# Substitutions in a minibinder against an M67 family metallopeptidase

Target, an M67 family metallopeptidase from Solirubrobacterales (possibly one domain): MSRQLLDDIVEHARAEAPKECCGLIATRDGEVVSVHRARNAANSALKYVMDPMEQYKLQEAIDDAGLDLGAIYHSHTRSDPVPSQTDINLARLGDSDQPAFPGTLYLIVGVKSDEDDLRLWSIVGNDVQQVGLLVTE

Starting design, a 72-residue minibinder: MKITLEEALEIAKKENGNFFQVINIANVVKDDEVFVYPLEDVDDDFDFDSLSDDKKERFAQLALQFAKAQLQ

Computed backbone of the complex, before any changes:
């Protein structure tokens, strides 16, 4: 992920604090191409909820561009950027062990301190694994 | 927002089809309850029934995620 795209995500998270922000990250062959900000419909420091019509339109735009939904991002304003149980539950399709967004990763942006803390996660059922995040200049 | 299937259908009739429903999300609709997405947040030209099967599934899955978030 380029430094400019990372900075855009951090700017989004800090502008919305103490409320959580969210958005989508489009990729091509695992490389980040674009960042798409979304509105947090919950307007809460405790959770995020992306509006279904907005997310639908963003995912259609990503598909129409020939890109993949590489990641969904949201911020943590008062905790480390580690998936909460709520985050894990929302990564499932319904009550199943199947991922709600197959192949999609989760980027959590920690803004509880002045230093940027971004962590990338794979969440499949109860299997939560941190994935390496490469930042390029 | 949580209501019964019968209540959702009555609202849809009264709103002249302006009320959007998440009817086909089996894991969310239990005991005749459905989660309903208000049409005020939907584009005027959005027509769920005209969508291809893939797009219907995509929107239904997103509405399921929204409903789950409201329950948490």
């Amino acid at each position: 992920m380029s430094r400019q795209l990372l900075d855009d995500i951090v700017e989004h998270a800090r502008a919305e604090a103490p409320k959580e922000c969210c958005g989508l990250i489009a990729t091509r062959d695992g490389e980040v191409v674009s960042v798409h900000r979304a509105r947090n419909a919950a307007n809460s420091a405790l959770k995020y909820v992306m509006d279904p019509m907005e997310q639908y339109k963003l995912q259609e735009a990503i598909d129409d561009a020939g890109l993949d939904l590489g990641a969904i991002y949201h911020s943590h304003t008062r905790s480390d950027p580690v998936p909460s149980q709520t985050d894990i539950n929302l990564a499932r399709l319904g009550d199943s062990d199947q991922p709600a967004f197959p192949g999609t990763l989760y980027l959590i942006v920690g803004v509880k301190s002045d230093e940027d803390d971004l962590r990338l996660w794979s969440i499949v059922g109860n299997d939560v694994q941190q994935v390496g995040l490469l930042v390029t200049e | 927002m949580k209501i019964t299937l019968e209540e959702a259908l009555e609202i849809a009739k009264k709103e002249n089809g302006n009320f959007f429903q998440v009817i086909n999300i089996a894991n969310v609709v239990k005991d005749d309850e459905v989660f309903v997405y208000p049409l005020e947040d939907v584009d005027d030209d959005f027509d769920f029934d005209s969508l291809s099967d893939d797009k219907k599934e995509r929107f239904a899955q997103l509405a399921l995620q929204f409903a789950k978030a409201q329950l948490q």

The target site comprised helical residues Pro52, Met53, Gln55, Tyr56, Lys57, Gln59, Glu60, Thr86, Asn89 and Leu90, and loop residues Ala41, Lys47, Val49 to Asp51, Arg92 to Asp95, Ala100 and Phe101. All structures and binding effects reported here were computed, not measured.

The starting design could not be placed reliably on the target. Each trial modified the best binder so far, called the working design, and was compared with it.

## Trial 1: R58P

R58P, in the binder's second helix, was computed to be unfavorable and was dropped. Neither version had a dependable pose, so contacts offered no explanation, although proline generally disrupts helices.

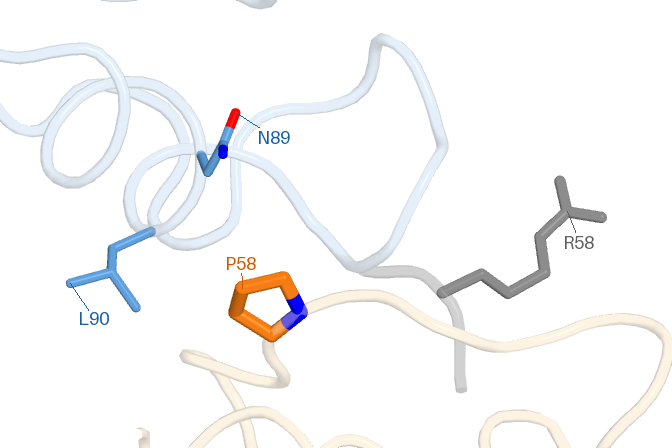
R58P near target Asn89 and Leu90, with the old binder laid onto the new pose, the old side chain gray, the new one orange and target residues blue. Here and below, any dashes link polar atoms that lie close in one sampled model; the text goes by what most predictions agree on, which may be fewer bonds.

## Trial 2: L51E

Computed binding went down with L51E, which was discarded. It put a charge in place of a hydrophobic loop residue, but the pose remained uncertain and no contact could be blamed.

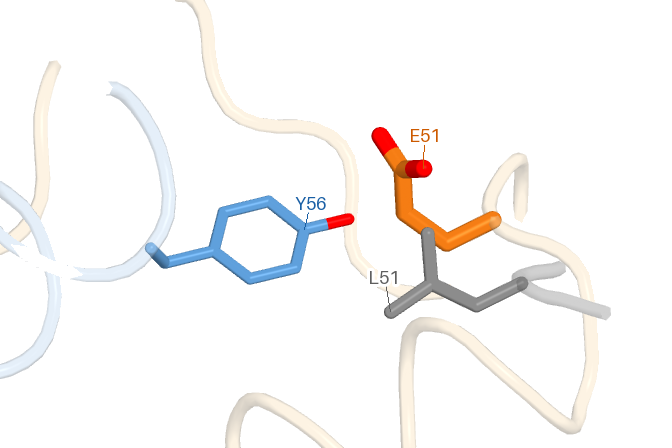
L51E with target Tyr56.

## Trial 3: Q61K

The Q61K variant was predicted to bind more tightly and became the working design. A defined pose emerged, with Lys61 of the second helix resting against target Leu93. Lysine's long hydrocarbon stem may suit this nonpolar neighbor.

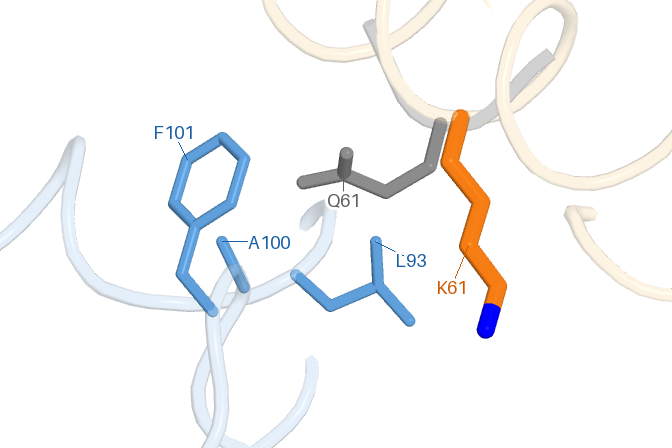
Q61K with target Leu93, Ala100 and Phe101.

## Trial 4: L9K + V22Q

L9K + V22Q came out ahead in the prediction, and both were kept. Position 9, in the first helix, made no lasting target contact with either side chain. On the first strand, the longer Gln22 reached target Pro52 and Met53, where valine had made no stable contact.

Binder Asp32 also settled against target Asp95 despite their like charges, while binder Val42 left target Met53 and binder Asp43 lost its salt bridge to target Lys57. Gln22 was the more obvious contributor, but neither substitution was tested alone.

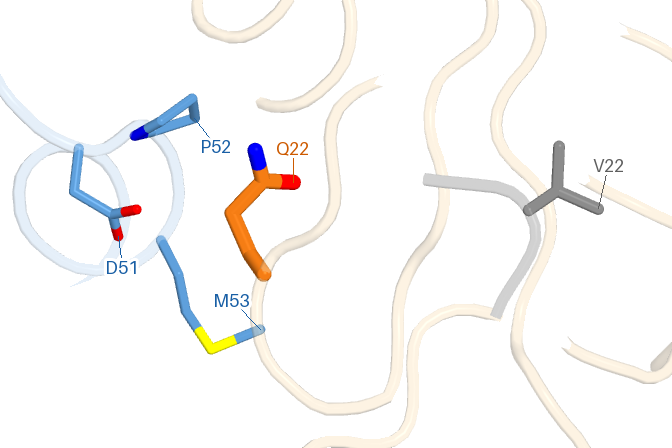
V22Q with target Asp51, Pro52 and Met53, the old binder laid onto the new pose.

## Trial 5: L64F + A69G

L64F + A69G, both in the second helix, made binding less likely by the model and were rejected. Phe64 touched target Gly94, as leucine had. Gly69 kept a backbone hydrogen bond to target Lys47 but lacked alanine's contacts with target Val49 and Leu90. Binder Gln22 also left target Pro52 and Met53. The two effects could not be separated.

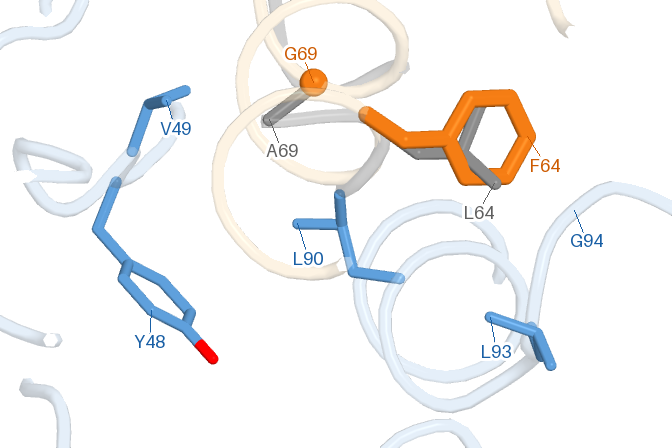
A69G and L64F with target Val49, Leu90, Leu93 and Gly94.

## Trial 6: P38Q + R58L

P38Q + R58L was computed to be favorable and entered the working design. Position 38, on the third strand, had no persistent target contact before or after. Binder Arg58 had lain against target Tyr56 and formed salt bridges with Glu60 and Asp63. Leu58 gave up those bridges and contacted target Tyr56 and Gln59. A helix-favoring, nonpolar residue may suit the tyrosine ring, though the gain could not be assigned to either substitution.

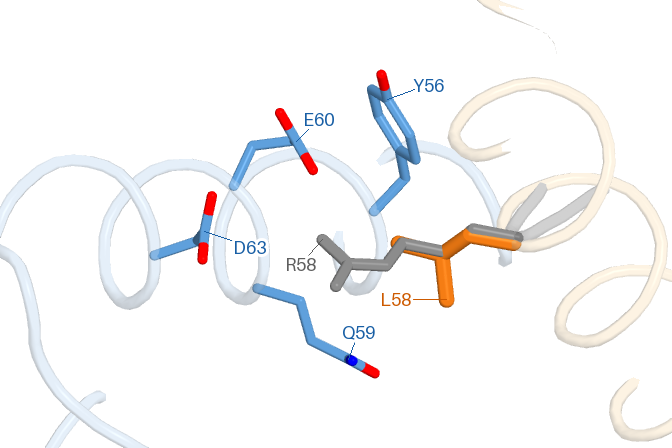
R58L with target Tyr56, Gln59, Glu60 and Asp63.

## Trial 7: A69G

A69G alone came out far behind in the prediction and was not retained. Removing the methyl group again cost the contacts with target Val49 and Leu90. Binder Gln22 separated from target Pro52 and Met53, and binder Asp32 from target Gly94, suggesting that in this background the binder shifted more widely.

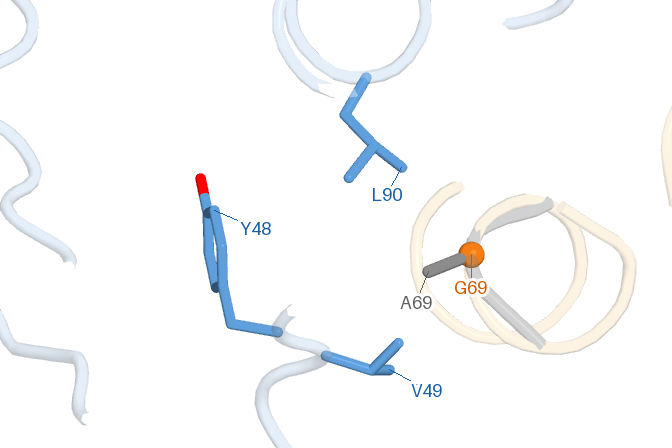
A69G with target Tyr48, Val49 and Leu90.

## Trial 8: A69I

With A69I, computed binding fell steeply, so alanine stayed. Isoleucine preserved alanine's contacts and added packing against target Lys47. However, binder Gln65 lost its hydrogen bonds to the backbone of target Arg92 and Gly94. The branched side chain may have displaced the helix from that loop.

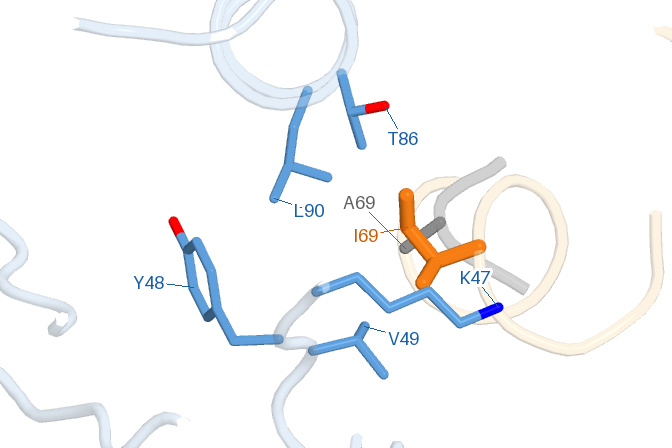
A69I with target Lys47, Val49, Thr86 and Leu90.

## Trial 9: F59I

The F59I variant was predicted to bind much more weakly and was set aside. From the second helix, isoleucine reached the same target residues as phenylalanine: Pro52, Met53 and Tyr56. Binder Gln22 and Asp32 nevertheless lost contacts. A flat aromatic ring may fit this hydrophobic patch better than a branched side chain.

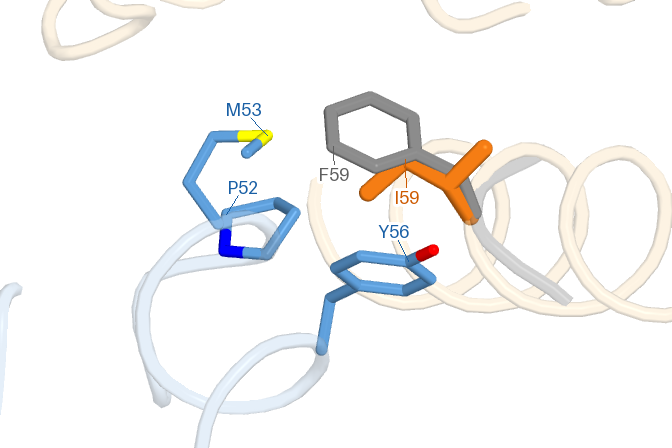
F59I with target Pro52, Met53 and Tyr56.

## Trial 10: K68L

K68L was computed to be strongly unfavorable and was dropped. Lys68, late in the second helix, had lain along target Leu90 and Gly94, whereas leucine only grazed Gly94. Binder Asp32 also lost its hold on target Gly94 and Asp95. Lysine's reach, and perhaps its positive charge near these aspartates, appeared to matter.

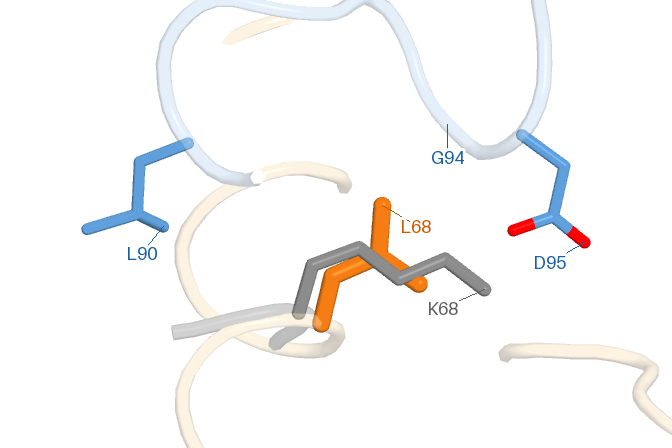
K68L with target Leu90, Gly94 and Asp95.

## Trial 11: D32E + K68L

D32E + K68L left the binder far less likely to bind, by the model, and neither was kept. Loop residue Asp32 had nestled against target Gly94 and Asp95, hydrogen bonding to the latter's backbone; the longer glutamate made no lasting contact. Leu68 touched target Gly94 but not Leu90. Because K68L had already fared badly alone, the effect of D32E remained unclear.

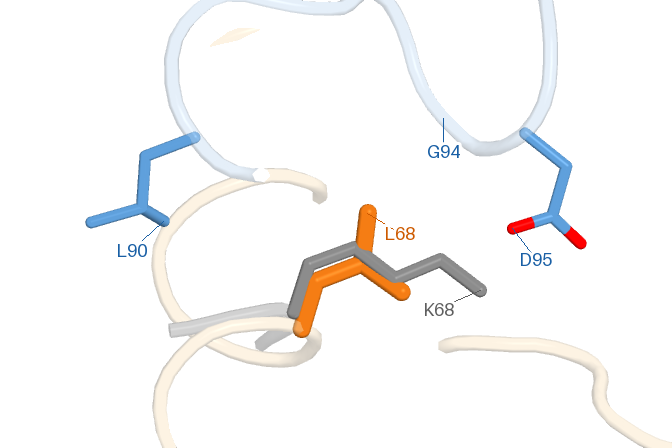
K68L, from the paired variant, with target Leu90, Gly94 and Asp95.

## Trial 12: F59L

Computed binding dropped sharply with F59L, and phenylalanine was retained. Leucine still met target Pro52 and Tyr56 but missed Met53. Binder Gln22 lost that methionine too, though binder Ile23 gained it. Together with F59I, this suggested that hydrophobicity alone could not replace the ring's size and shape.

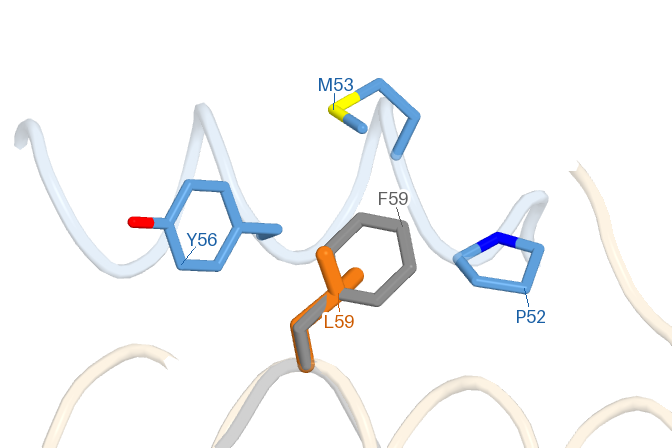
F59L with target Pro52, Met53 and Tyr56.

## Trial 13: L64F

On its own, L64F was predicted to weaken binding greatly and was rejected. Leucine had only brushed target Leu93 and Gly94, while phenylalanine pressed against Gly94. Binder Asp32 lost its contact with that glycine, and binder Gln22 left target Pro52 and Met53. Extra bulk at this edge may have disturbed the overall fit.

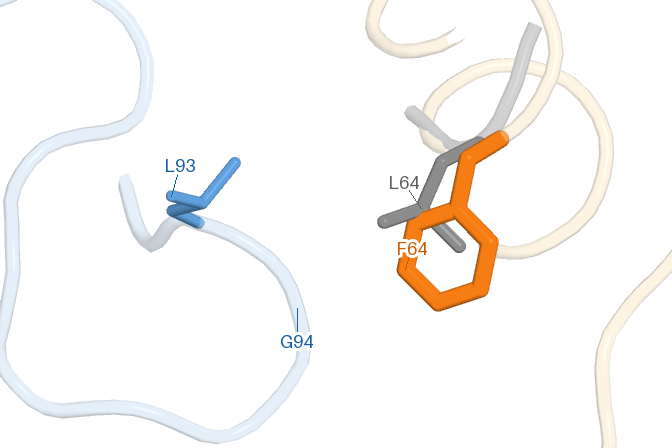
L64F with target Leu93 and Gly94.

## Trial 14: D32H

D32H finished far behind in the prediction, so aspartate remained. Histidine removed the like-charge pairing with target Asp95, but also the backbone hydrogen bond and the packing against target Gly94 and Asp95. Binder Gln22 and Leu51 lost contacts as well. As glutamate had also disengaged, the short aspartate probably fitted this loop well enough to offset the repulsion.

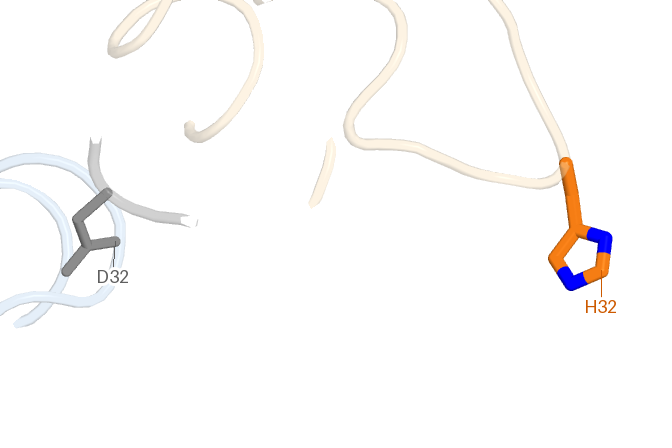
D32H, with the old binder laid onto the new pose and no target residue close enough to be drawn.

## Trial 15: Q70I

Q70I raised computed binding and was carried forward. At this position near the end of the second helix, both side chains only skimmed target Lys47 and Val49, so the contacts did not explain the gain. A nonpolar residue may simply be better suited beside the valine.

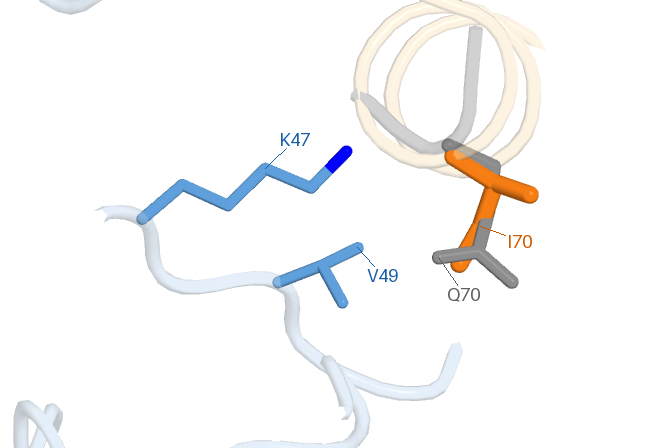
Q70I with target Lys47 and Val49.

## Trial 16: K55Y

The K55Y variant was much less likely to bind, by the model, and was discarded. Lys55, early in the second helix, had rested against target Tyr56 and Glu60 and formed a salt bridge with the latter. Tyrosine kept the Tyr56 contact and hydrogen bonded to target Asp63, but could not replace the charge pair. Binder Phe59 also lost target Pro52, and binder Gln65 its bond to the target Gly94 backbone, which probably added to the cost.

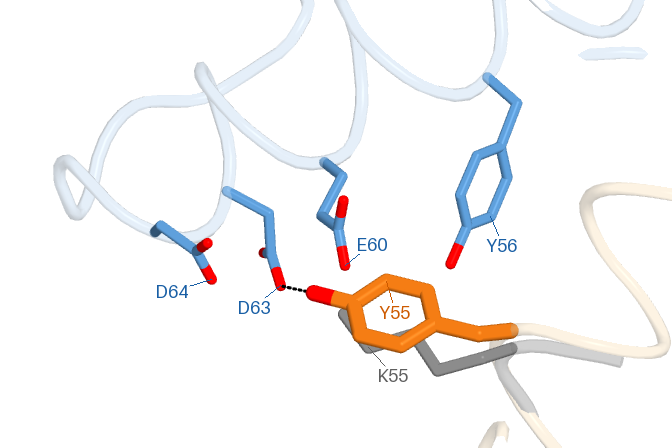
K55Y with target Tyr56, Glu60, Asp63 and Asp64.

## Trial 17: A69G

A69G, now next to Ile70, was computed to be favorable and was adopted. As in trial 7, glycine lost the contacts with target Val49 and Leu90, and binder Gln72 gained a backbone hydrogen bond to target Lys47. This time binder Gln22 and Asp32 held their positions, although binder Lys68 left target Leu90. Only Q70I distinguished the two backgrounds, so isoleucine, now against target Val49, may have compensated for the missing methyl group.

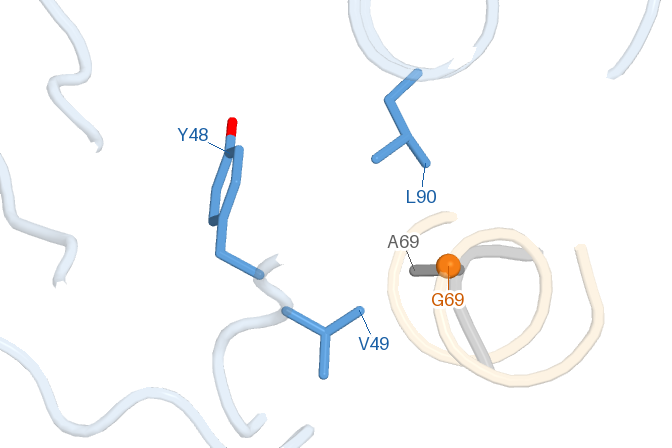
A69G in the Ile70 background, with target Tyr48, Val49 and Leu90.

## The final design and what the target favors

The best design came from trial 17 and carried L9K + V22Q + P38Q + R58L + Q61K + A69G + Q70I. It was predicted to bind far more tightly than the start, with a confidently modelled interface.

Final design: MKITLEEAKEIAKKENGNFFQQINIANVVKDDEVFVYQLEDVDDDFDFDSLSDDKKELFAKLALQFAKGILQ

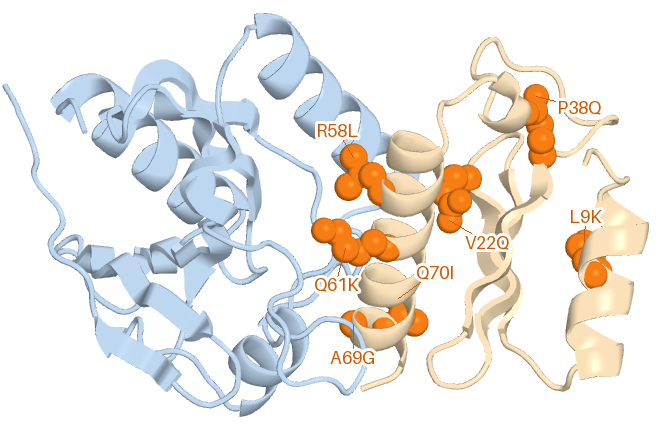
The final complex, with the target pale blue, the binder pale orange and side chains that differ from the start as orange spheres.

The binder's second helix carried most of the interface. Over target Pro52, Met53 and Tyr56, the predictions favored an aromatic Phe59, surrounded by binder Gln22, Phe46, Leu51, Leu58 and Leu62. Binder Phe66 covered target Val49 to Pro52, though it was never varied. Position 55 favored a lysine able to pair with target Glu60.

Along the target stretch from Asn89 to Phe101, the predictions favored polar side chains that bond to backbone: the long Lys61, Gln65 and Lys68, and the short Asp32. Near target Lys47 and Val49, they favored backbone hydrogen bonds, a nonpolar residue at binder position 70 and a small one at 69, with glycine preferred only alongside Ile70.

The predictions disfavored added bulk at binder positions 64 and 69, aliphatic replacements for Phe59, uncharged replacements for Lys55 or Lys68, and histidine at 32. Retaining or adding a local contact did not help computed binding when the binder's other anchors, such as Gln22, Asp32 or Gln65, came loose.